# Fitting a minibinder around a tyrosine on a nucleotidyltransferase domain

A tyrosine stands out on one helix of this binding site, offering a flat ring to pack against and a hydroxyl for hydrogen bonds. It belongs to a polymerase beta nucleotidyltransferase domain-containing protein from Candidatus Ratteibacteria, and the sequence here may cover just one domain.

Target sequence: MKEKERELLEELKIAFAKERDIIALYLFGSATTNLFSTHSDIDLAILLEEPFNYRRTLLLSAQASLILKKDNIDLLALNTTPLFLTYRILREGKLLFCQDEEILSNFVESILQQYFDFKPDLESYYQDFQYSFKKAYGNR

The starting design was a 67-residue minibinder that met the target with two helices.

Starting binder: NEEFEKLLEIGEEINEKILELRKNEPEFFFFGLKDEFEYYKKLWKENRKYYRELKKEMKERLEKEKQ

Co-folded model of the target and the binder:
């Protein structure tokens, strides 16, 4: 990661940490999102405190683009992100900060439970995920 | 403007449908509900298109406020 980008990410972390409804902020790359194809080299994901709305996520995404000086940044709300993409973000993404560890831990536990309780059937419907899972964990 | 609000309403409506379908996403996977899963993915991709357009307008508004 370029030094200038690291500096802008620190500014983003500081700005977003002031927003009490942002429980956690993740950074993830385009390889994590190949199932849903993105147009960005760098994507952000947040876990928002409920109640939340579409307008709030949109505002935060616009603010992130201004801070990072990049128009092609996508910001995802983990609250509404598909299960398989959410799982990949939690596994492969970098946690930039967390303001409530209990809320985040409960969310992560719920996602993992949903994902692994039904794993045998999941592989028949998520070929892209099986490929990415092997890349993340090798040929175990 | 009126065009922005119309697009926002469309995006919000699609997002509400996604939230409802997301509650059942594990069932789509595990009970062979291929048509429901494809519809869910289609809605997600469609919402991302509206989201990106709306974000561009929101960013421009924020820039004007900081001038």
């Amino acid at each position: 990661m370029k030094e200038k980008e690291r500096e802008l990410l620190e500014e983003l972390k500081i700005a977003f940490a002031k927003e009490r409804d942002i429980i956690a902020l993740y950074l993830f790359g385009s390889a994590t999102t190949n199932l849903f194809s993105t147009h960005s080299d760098i994507d952000l994901a947040i876990l928002l405190e409920e109640p939340f709305n579409y307008r709030r996520t949109l505002l935060l995404s616009a603010q992130a683009s201004l801070i990072l000086k990049k128009d092609n940044i996508d910001l995802l709300a983990l609250n509404t992100t598909p299960l398989f993409l959410t799982y990949r973000i939690l596994r492969e993404g970098k946690l930039l900060f967390c303001q409530d560890e209990e809320i985040l831990s409960n969310f992560v536990e719920s996602i993992l439970q949903q994902y692994f309780d039904f794993k045998p059937d999941l592989e028949s419907y998520y070929q892209d995920f099986q490929y990415s899972f092997k890349k993340a964990y090798g040929n175990r | 403007n009126e065009e922005f609000e119309k697009l926002l309403e469309i995006g919000e409506e699609i997002n509400e449908k996604i939230l409802e379908l997301r509650k059942n996403e594990p069932e789509f996977f595990f009970f062979g509900l291929k048509d429901e899963f494809e519809y869910y993915k289609k809605l997600w991709k469609e919402n991302r298109k509206y989201y990106r357009e709306l974000k561009k307008e929101m960013k421009e508004r924020l820039e004007k406020e900081k001038q």

Nothing was tested at the bench, so every structure and every effect on binding below is a model's prediction. Each candidate added one or two mutations to the baseline, meaning the best design up to that point. Mutations are always in the binder.

## Target Tyr54 and the surface around it

The short version for Asn15Leu: likely better binding. In the binder's first helix, Asn15 had rested against that tyrosine, target Tyr54. Leucine kept the contact and also reached Thr80 in a target loop. A nonpolar side chain plausibly suited the space between a ring and a threonine methyl better than an amide did. Farther along, binder Glu25 gained a hydrogen bond to the backbone of target Phe84, while binder Pro26 and Phe31 picked up packing contacts. Leu15 joined the baseline.

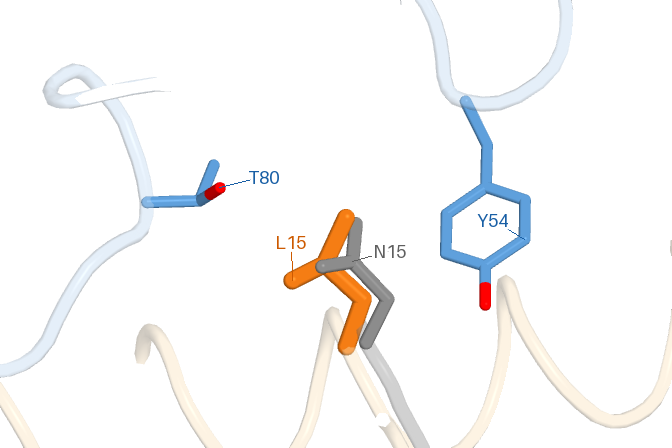
Asn15Leu beside target Tyr54 and Thr80, with the old side chain in gray, the new one in orange and target residues in blue. Here and below, any dashes link polar atoms that lie close in one sampled model; the text counts only contacts that most of the models share.

Next, consider Lys55Val. It was predicted to hurt binding badly. From the binder's second helix, Lys55 had packed on target Ser61 and Ala62 while hydrogen bonding to Ser65 and the backbone of Asp71 and Ile73. Valine kept the packing and added target Leu58, but its short hydrocarbon side chain could make none of those bonds. The pose shifted, and distant binder Arg22 lost its hydrogen bonds to the backbone of target Leu78 and Asn79. The lysine's amine appeared to help set the binder's position, and it stayed.

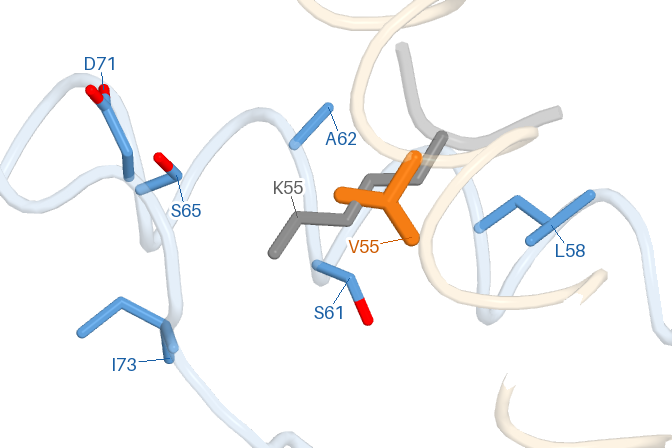
Lys55Val with target Leu58, Ser61, Ala62, Ser65, Asp71 and Ile73.

With Glu12Asp, the binder's modelled hold on the target loosened sharply. Glu12, in the first helix, had packed on target Tyr54, and the aspartate variant yielded no reliable placement of the binder. Aspartate has the same charge but is one methylene shorter and less comfortable in a helix. Either could have mattered, though there were no trustworthy contacts to check. The baseline kept glutamate.

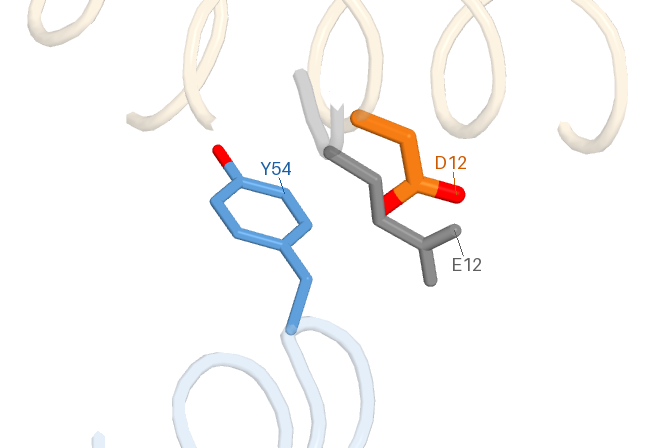
Glu12Asp next to target Tyr54.

For the variant combining Leu15Ala and Trp44Tyr, the expectation was weaker binding than the baseline's. Ala15 still touched target Tyr54 but no longer reached Thr80. In the second helix, Trp44 had covered target Leu76, Thr81 and Pro82, whereas tyrosine kept only Pro82 and added Phe36. Some packing appeared elsewhere, but binder Arg22 and Glu25 lost hydrogen bonds to the target backbone. Both mutations shrank a packing side chain, so either might have caused the decline, and neither was kept.

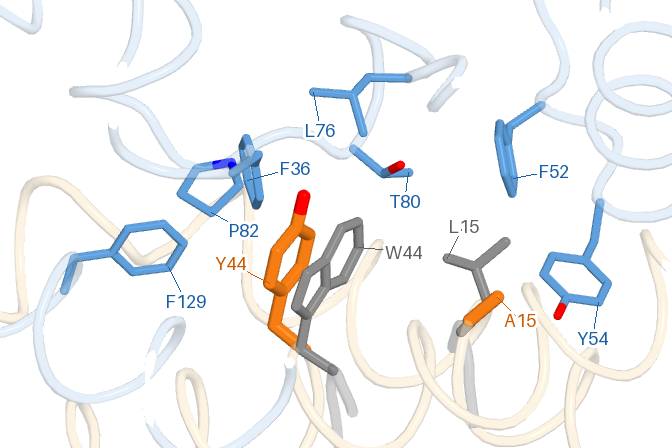
Trp44Tyr and Leu15Ala among target residues including Phe36, Tyr54, Leu76, Thr80 and Pro82.

The short version for Leu15Val: likely much worse binding. Where leucine had spanned target Tyr54 and Thr80, valine left the model without a dependable complex. Valine is nonpolar too, but it is shorter and branches right beside the backbone, which helices tend to dislike. Reach and shape therefore seemed to count here as well as greasiness. Leu15 remained.

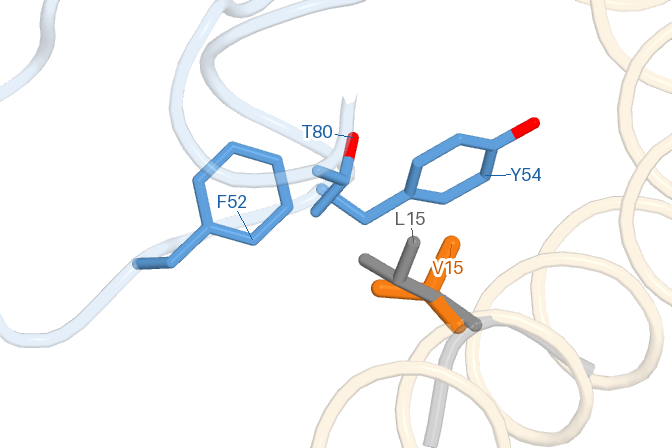
Leu15Val with target Phe52, Tyr54 and Thr80.

## The target's Thr80 loop and Phe118 patch

Let's talk about Leu19Met with Glu27Met. Together they were predicted to help binding. Both sat in the first helix, where Met19 packed on target Thr80 just as leucine had. Glu27 had only grazed target Phe118, but Met27 settled against it, as might be expected of a flexible, nonpolar chain beside an aromatic ring. Binder Leu15 also gained a contact with target Phe52. The gain could not be assigned to either mutation alone, and both entered the baseline.

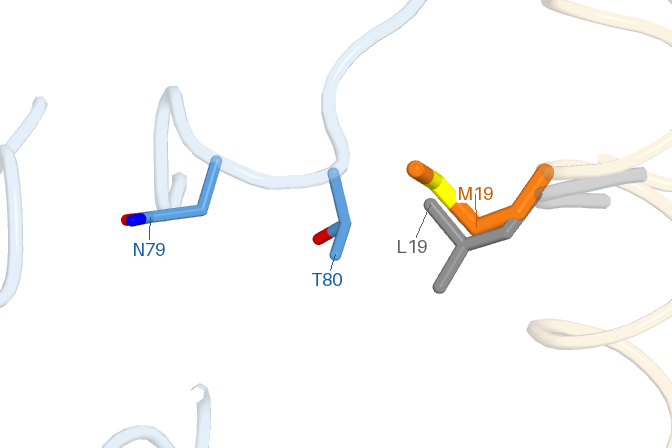
Leu19Met near target Asn79 and Thr80.

With Gly11Phe and Glu25Gln, the predicted hold on the target became far looser. Gly11 had only brushed target Tyr54. Glu25 had packed on target Pro82 and Leu83 and hydrogen bonded to the backbone of Leu83 and Phe84, where a negative charge suits the amide groups at the start of a helix. The variant could not be placed with confidence. A bulky ring might have crowded Tyr54, or neutral glutamine might have held the backbone less well. Both mutations were dropped.

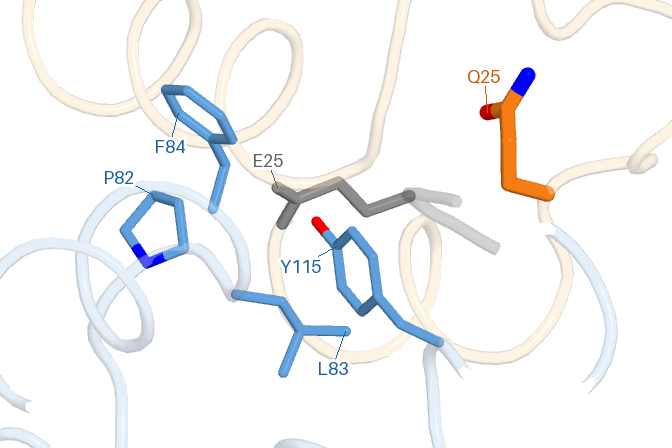
Glu25Gln, laid onto the earlier design's pose, with target Pro82, Leu83, Phe84 and Tyr115.

For the Met27Lys variant, the model put binding on par with the baseline's. Lysine packed on target Phe118 as methionine had, and binder Arg22 added packing on target Thr81. Lysine's hydrocarbon stem could probably stand in for methionine, with its positive tip tolerated near the ring. With no clear gain, Met27 stayed.

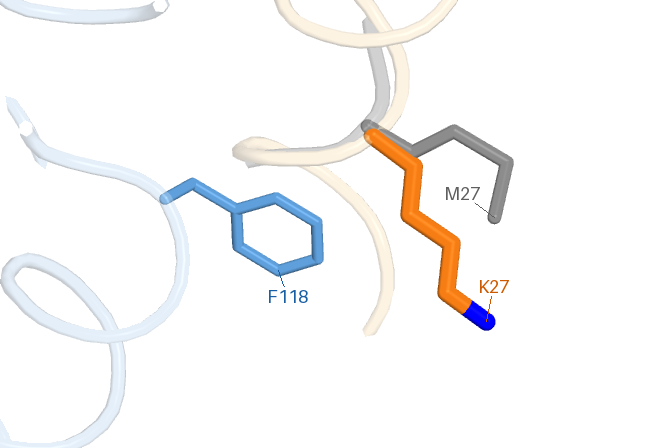
Met27Lys at target Phe118, with the old binder laid onto the new pose.

The short version for Phe30Gln plus Phe31Tyr: likely no change. Binder Phe30 had packed on target Tyr115 and Phe118, and binder Phe31 on Phe118. Gln30 hardly reached Phe118, and Tyr31 made no lasting target contact. Meanwhile, binder Phe29 moved from target Phe84 to Tyr125 and Phe129. That rearrangement may have offset the losses, or the two rings may have contributed little to begin with. The baseline was left alone.

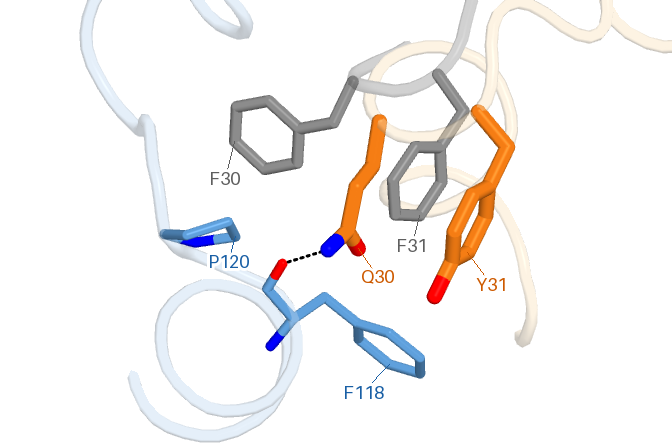
Phe30Gln and Phe31Tyr near target Phe118 and Pro120, with the old binder laid onto the new pose.

## The target's Asp74 strand and the helix beside it

Now for Arg48Met with Leu62Glu. The pair was predicted to do serious harm to binding. In the second helix, Arg48 had formed a salt bridge with target Asp74 and a hydrogen bond to the backbone of Leu75. Binder Leu62 had lain on target Leu59, Ala62, Gln63 and Leu66. No convincing complex emerged for the variant. One mutation removed a charge partner and the other put a charge on a mostly greasy patch, so either was a plausible cause. Neither went forward.

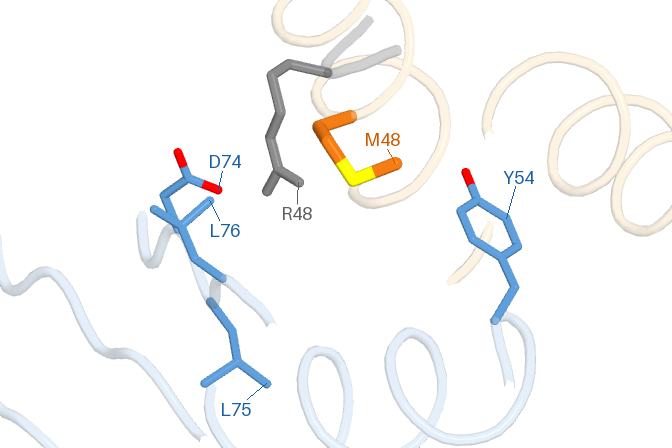
Arg48Met, laid onto the earlier design's pose, with target Tyr54, Asp74, Leu75 and Leu76.

With Tyr51Ser, the binder's computed hold on the target tightened. Tyr51, in the middle of the second helix, had packed on target Tyr54, Thr57, Leu58 and Ser61, and hydrogen bonded to Ser61 and the backbone of Thr57 and Leu75. Serine traded all that for a hydrogen bond to target Tyr54, and some packing by binder Phe30 and Met58 disappeared too. The contacts alone did not explain the improvement. Perhaps the large ring had been an awkward fit and a small hydroxyl sat more easily. Ser51 became part of the baseline.

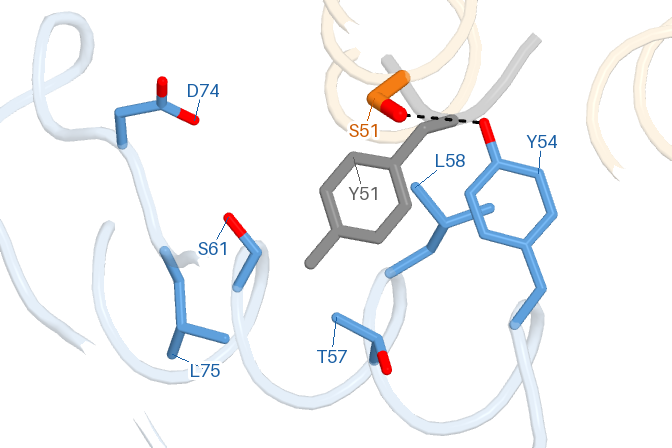
Tyr51Ser with target Tyr54, Thr57, Leu58, Ser61, Asp74 and Leu75.

## Target Arg55, Phe118 and the Tyr54–Thr80 surface

For the Phe4Lys variant, binding was expected to be much weaker than the baseline's. Phe4, near the start of the first helix, had made only glancing contact with target Arg55, and lysine made no stable target contact. Binder Arg22 also lost its packing on target Leu83, as did binder Leu54 on target Tyr54. These small changes hardly accounted for so large a drop, though charge repulsion from Arg55 or poorer packing within the binder might have. Phe4 was retained.

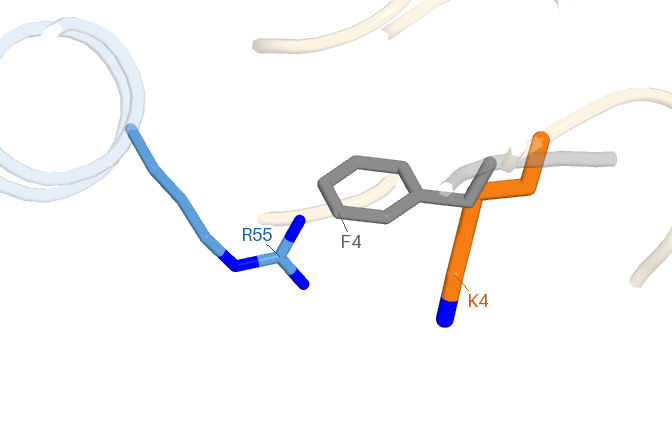
Phe4Lys near target Arg55.

The short version for Pro26Tyr: likely about the same binding. Binder Pro26 had touched target Leu83 and Phe118, while tyrosine touched only Phe118. A broad ring against the phenylalanine may have made up for the lost leucine contact. The baseline kept its proline.

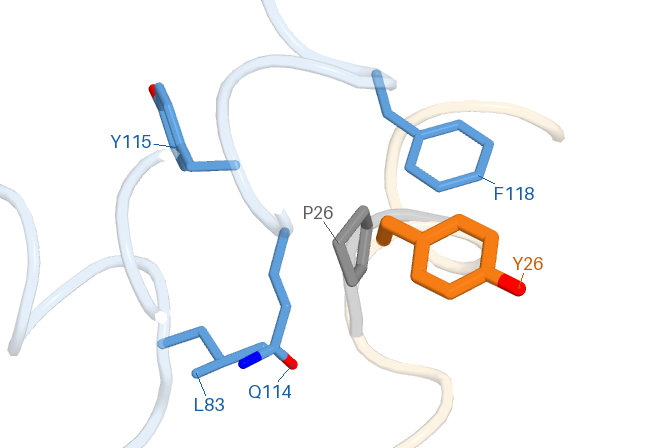
Pro26Tyr with target Leu83, Gln114, Tyr115 and Phe118.

Let's talk about Leu15Tyr. It was predicted to hurt binding a great deal. Tyrosine packed on the same target residues as leucine: Phe52, Tyr54 and Thr80. Elsewhere, binder Glu12 gained a salt bridge to target Arg55 and binder Met58 regained target Ala62, while binder Met27 lost target Phe118. That mixed picture offered no clear explanation. Alongside the other variants here, it suggested a spot shaped for leucine, where a bigger ring could touch the same partners yet fit poorly. Leu15 stayed.

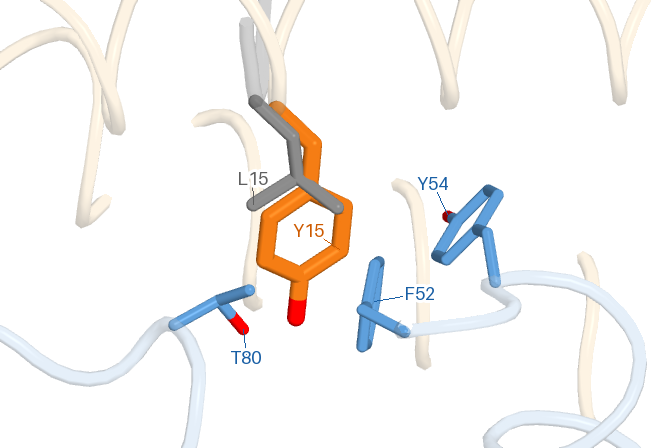
Leu15Tyr against target Phe52, Tyr54 and Thr80.

With Phe28Arg and Ser51Ala, the predicted hold on the target slackened greatly. Binder Phe28 had only skimmed target Phe129, and arginine found no consistent partner on the target. Ala51, lacking a hydroxyl, lost the hydrogen bond to target Tyr54 and lay only lightly against Tyr54 and Leu58. This hinted that serine offered more than small size, but the arginine could also have been responsible. Both mutations were set aside.

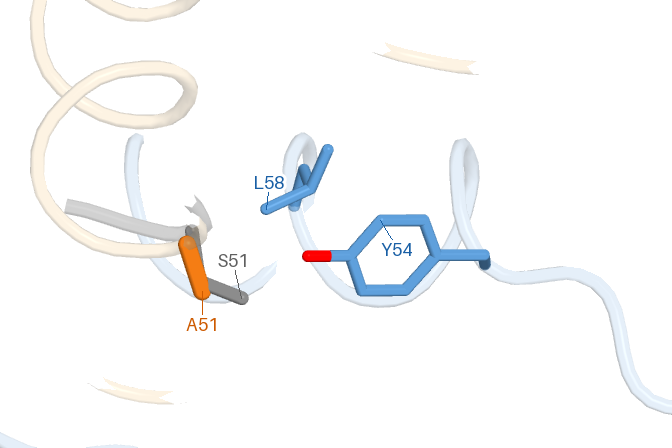
Ser51Ala with target Tyr54 and Leu58.

For the variant carrying Met19Arg and Phe37Lys, expected binding was level with the baseline's. Arg19 packed on target Thr80 as methionine had, presumably through its hydrocarbon stem. Position 37, in the second helix, had no persistent target contact as either phenylalanine or lysine, and binder Trp44 added a contact with target Leu85. Both positions seemed able to take a charge, at least in this pairing, but the baseline did not change.

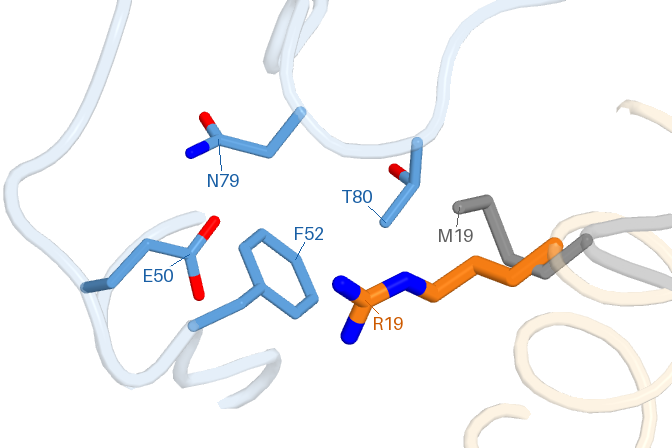
Met19Arg with target Glu50, Phe52, Asn79 and Thr80.

## What this target wants from a binder

The best design carried Asn15Leu, Leu19Met, Glu27Met and Tyr51Ser. It was predicted to bind far better than the starting design, with a confidently modelled interface.

Final binder: NEEFEKLLEIGEEILEKIMELRKNEPMFFFFGLKDEFEYYKKLWKENRKYSRELKKEMKERLEKEKQ

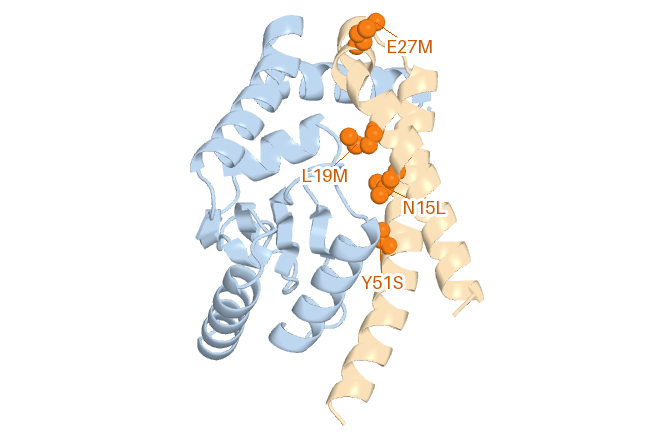
The final complex, with the target in pale blue, the binder in pale orange and side chains that differ from the start as orange spheres.

Around target Tyr54, the predictions favored a close fit: leucine at binder position 15, glutamate rather than aspartate at 12, and serine rather than tyrosine at 51. They also favored lysine at binder position 55, long enough to hydrogen bond to target Ser65 and the nearby loop backbone.

The modelled interface also rested on binder Arg22 and Glu25 bonding to the target backbone, Trp44 covering target Leu76, Thr81 and Pro82, Arg48 pairing with target Asp74, and Leu62 lying on the target's leucine-rich helix. These looked worth preserving, although none was mutated on its own.

There was more freedom at binder positions 19 and 27, where methionine or a long basic side chain served, and at 26, 30, 31 and 37. The predictions argued against valine or tyrosine at 15, valine at 55 and lysine at 4, even though position 4 scarcely met the target. Overall, they favored side chains of the right length and shape over those that simply touched more of the surface.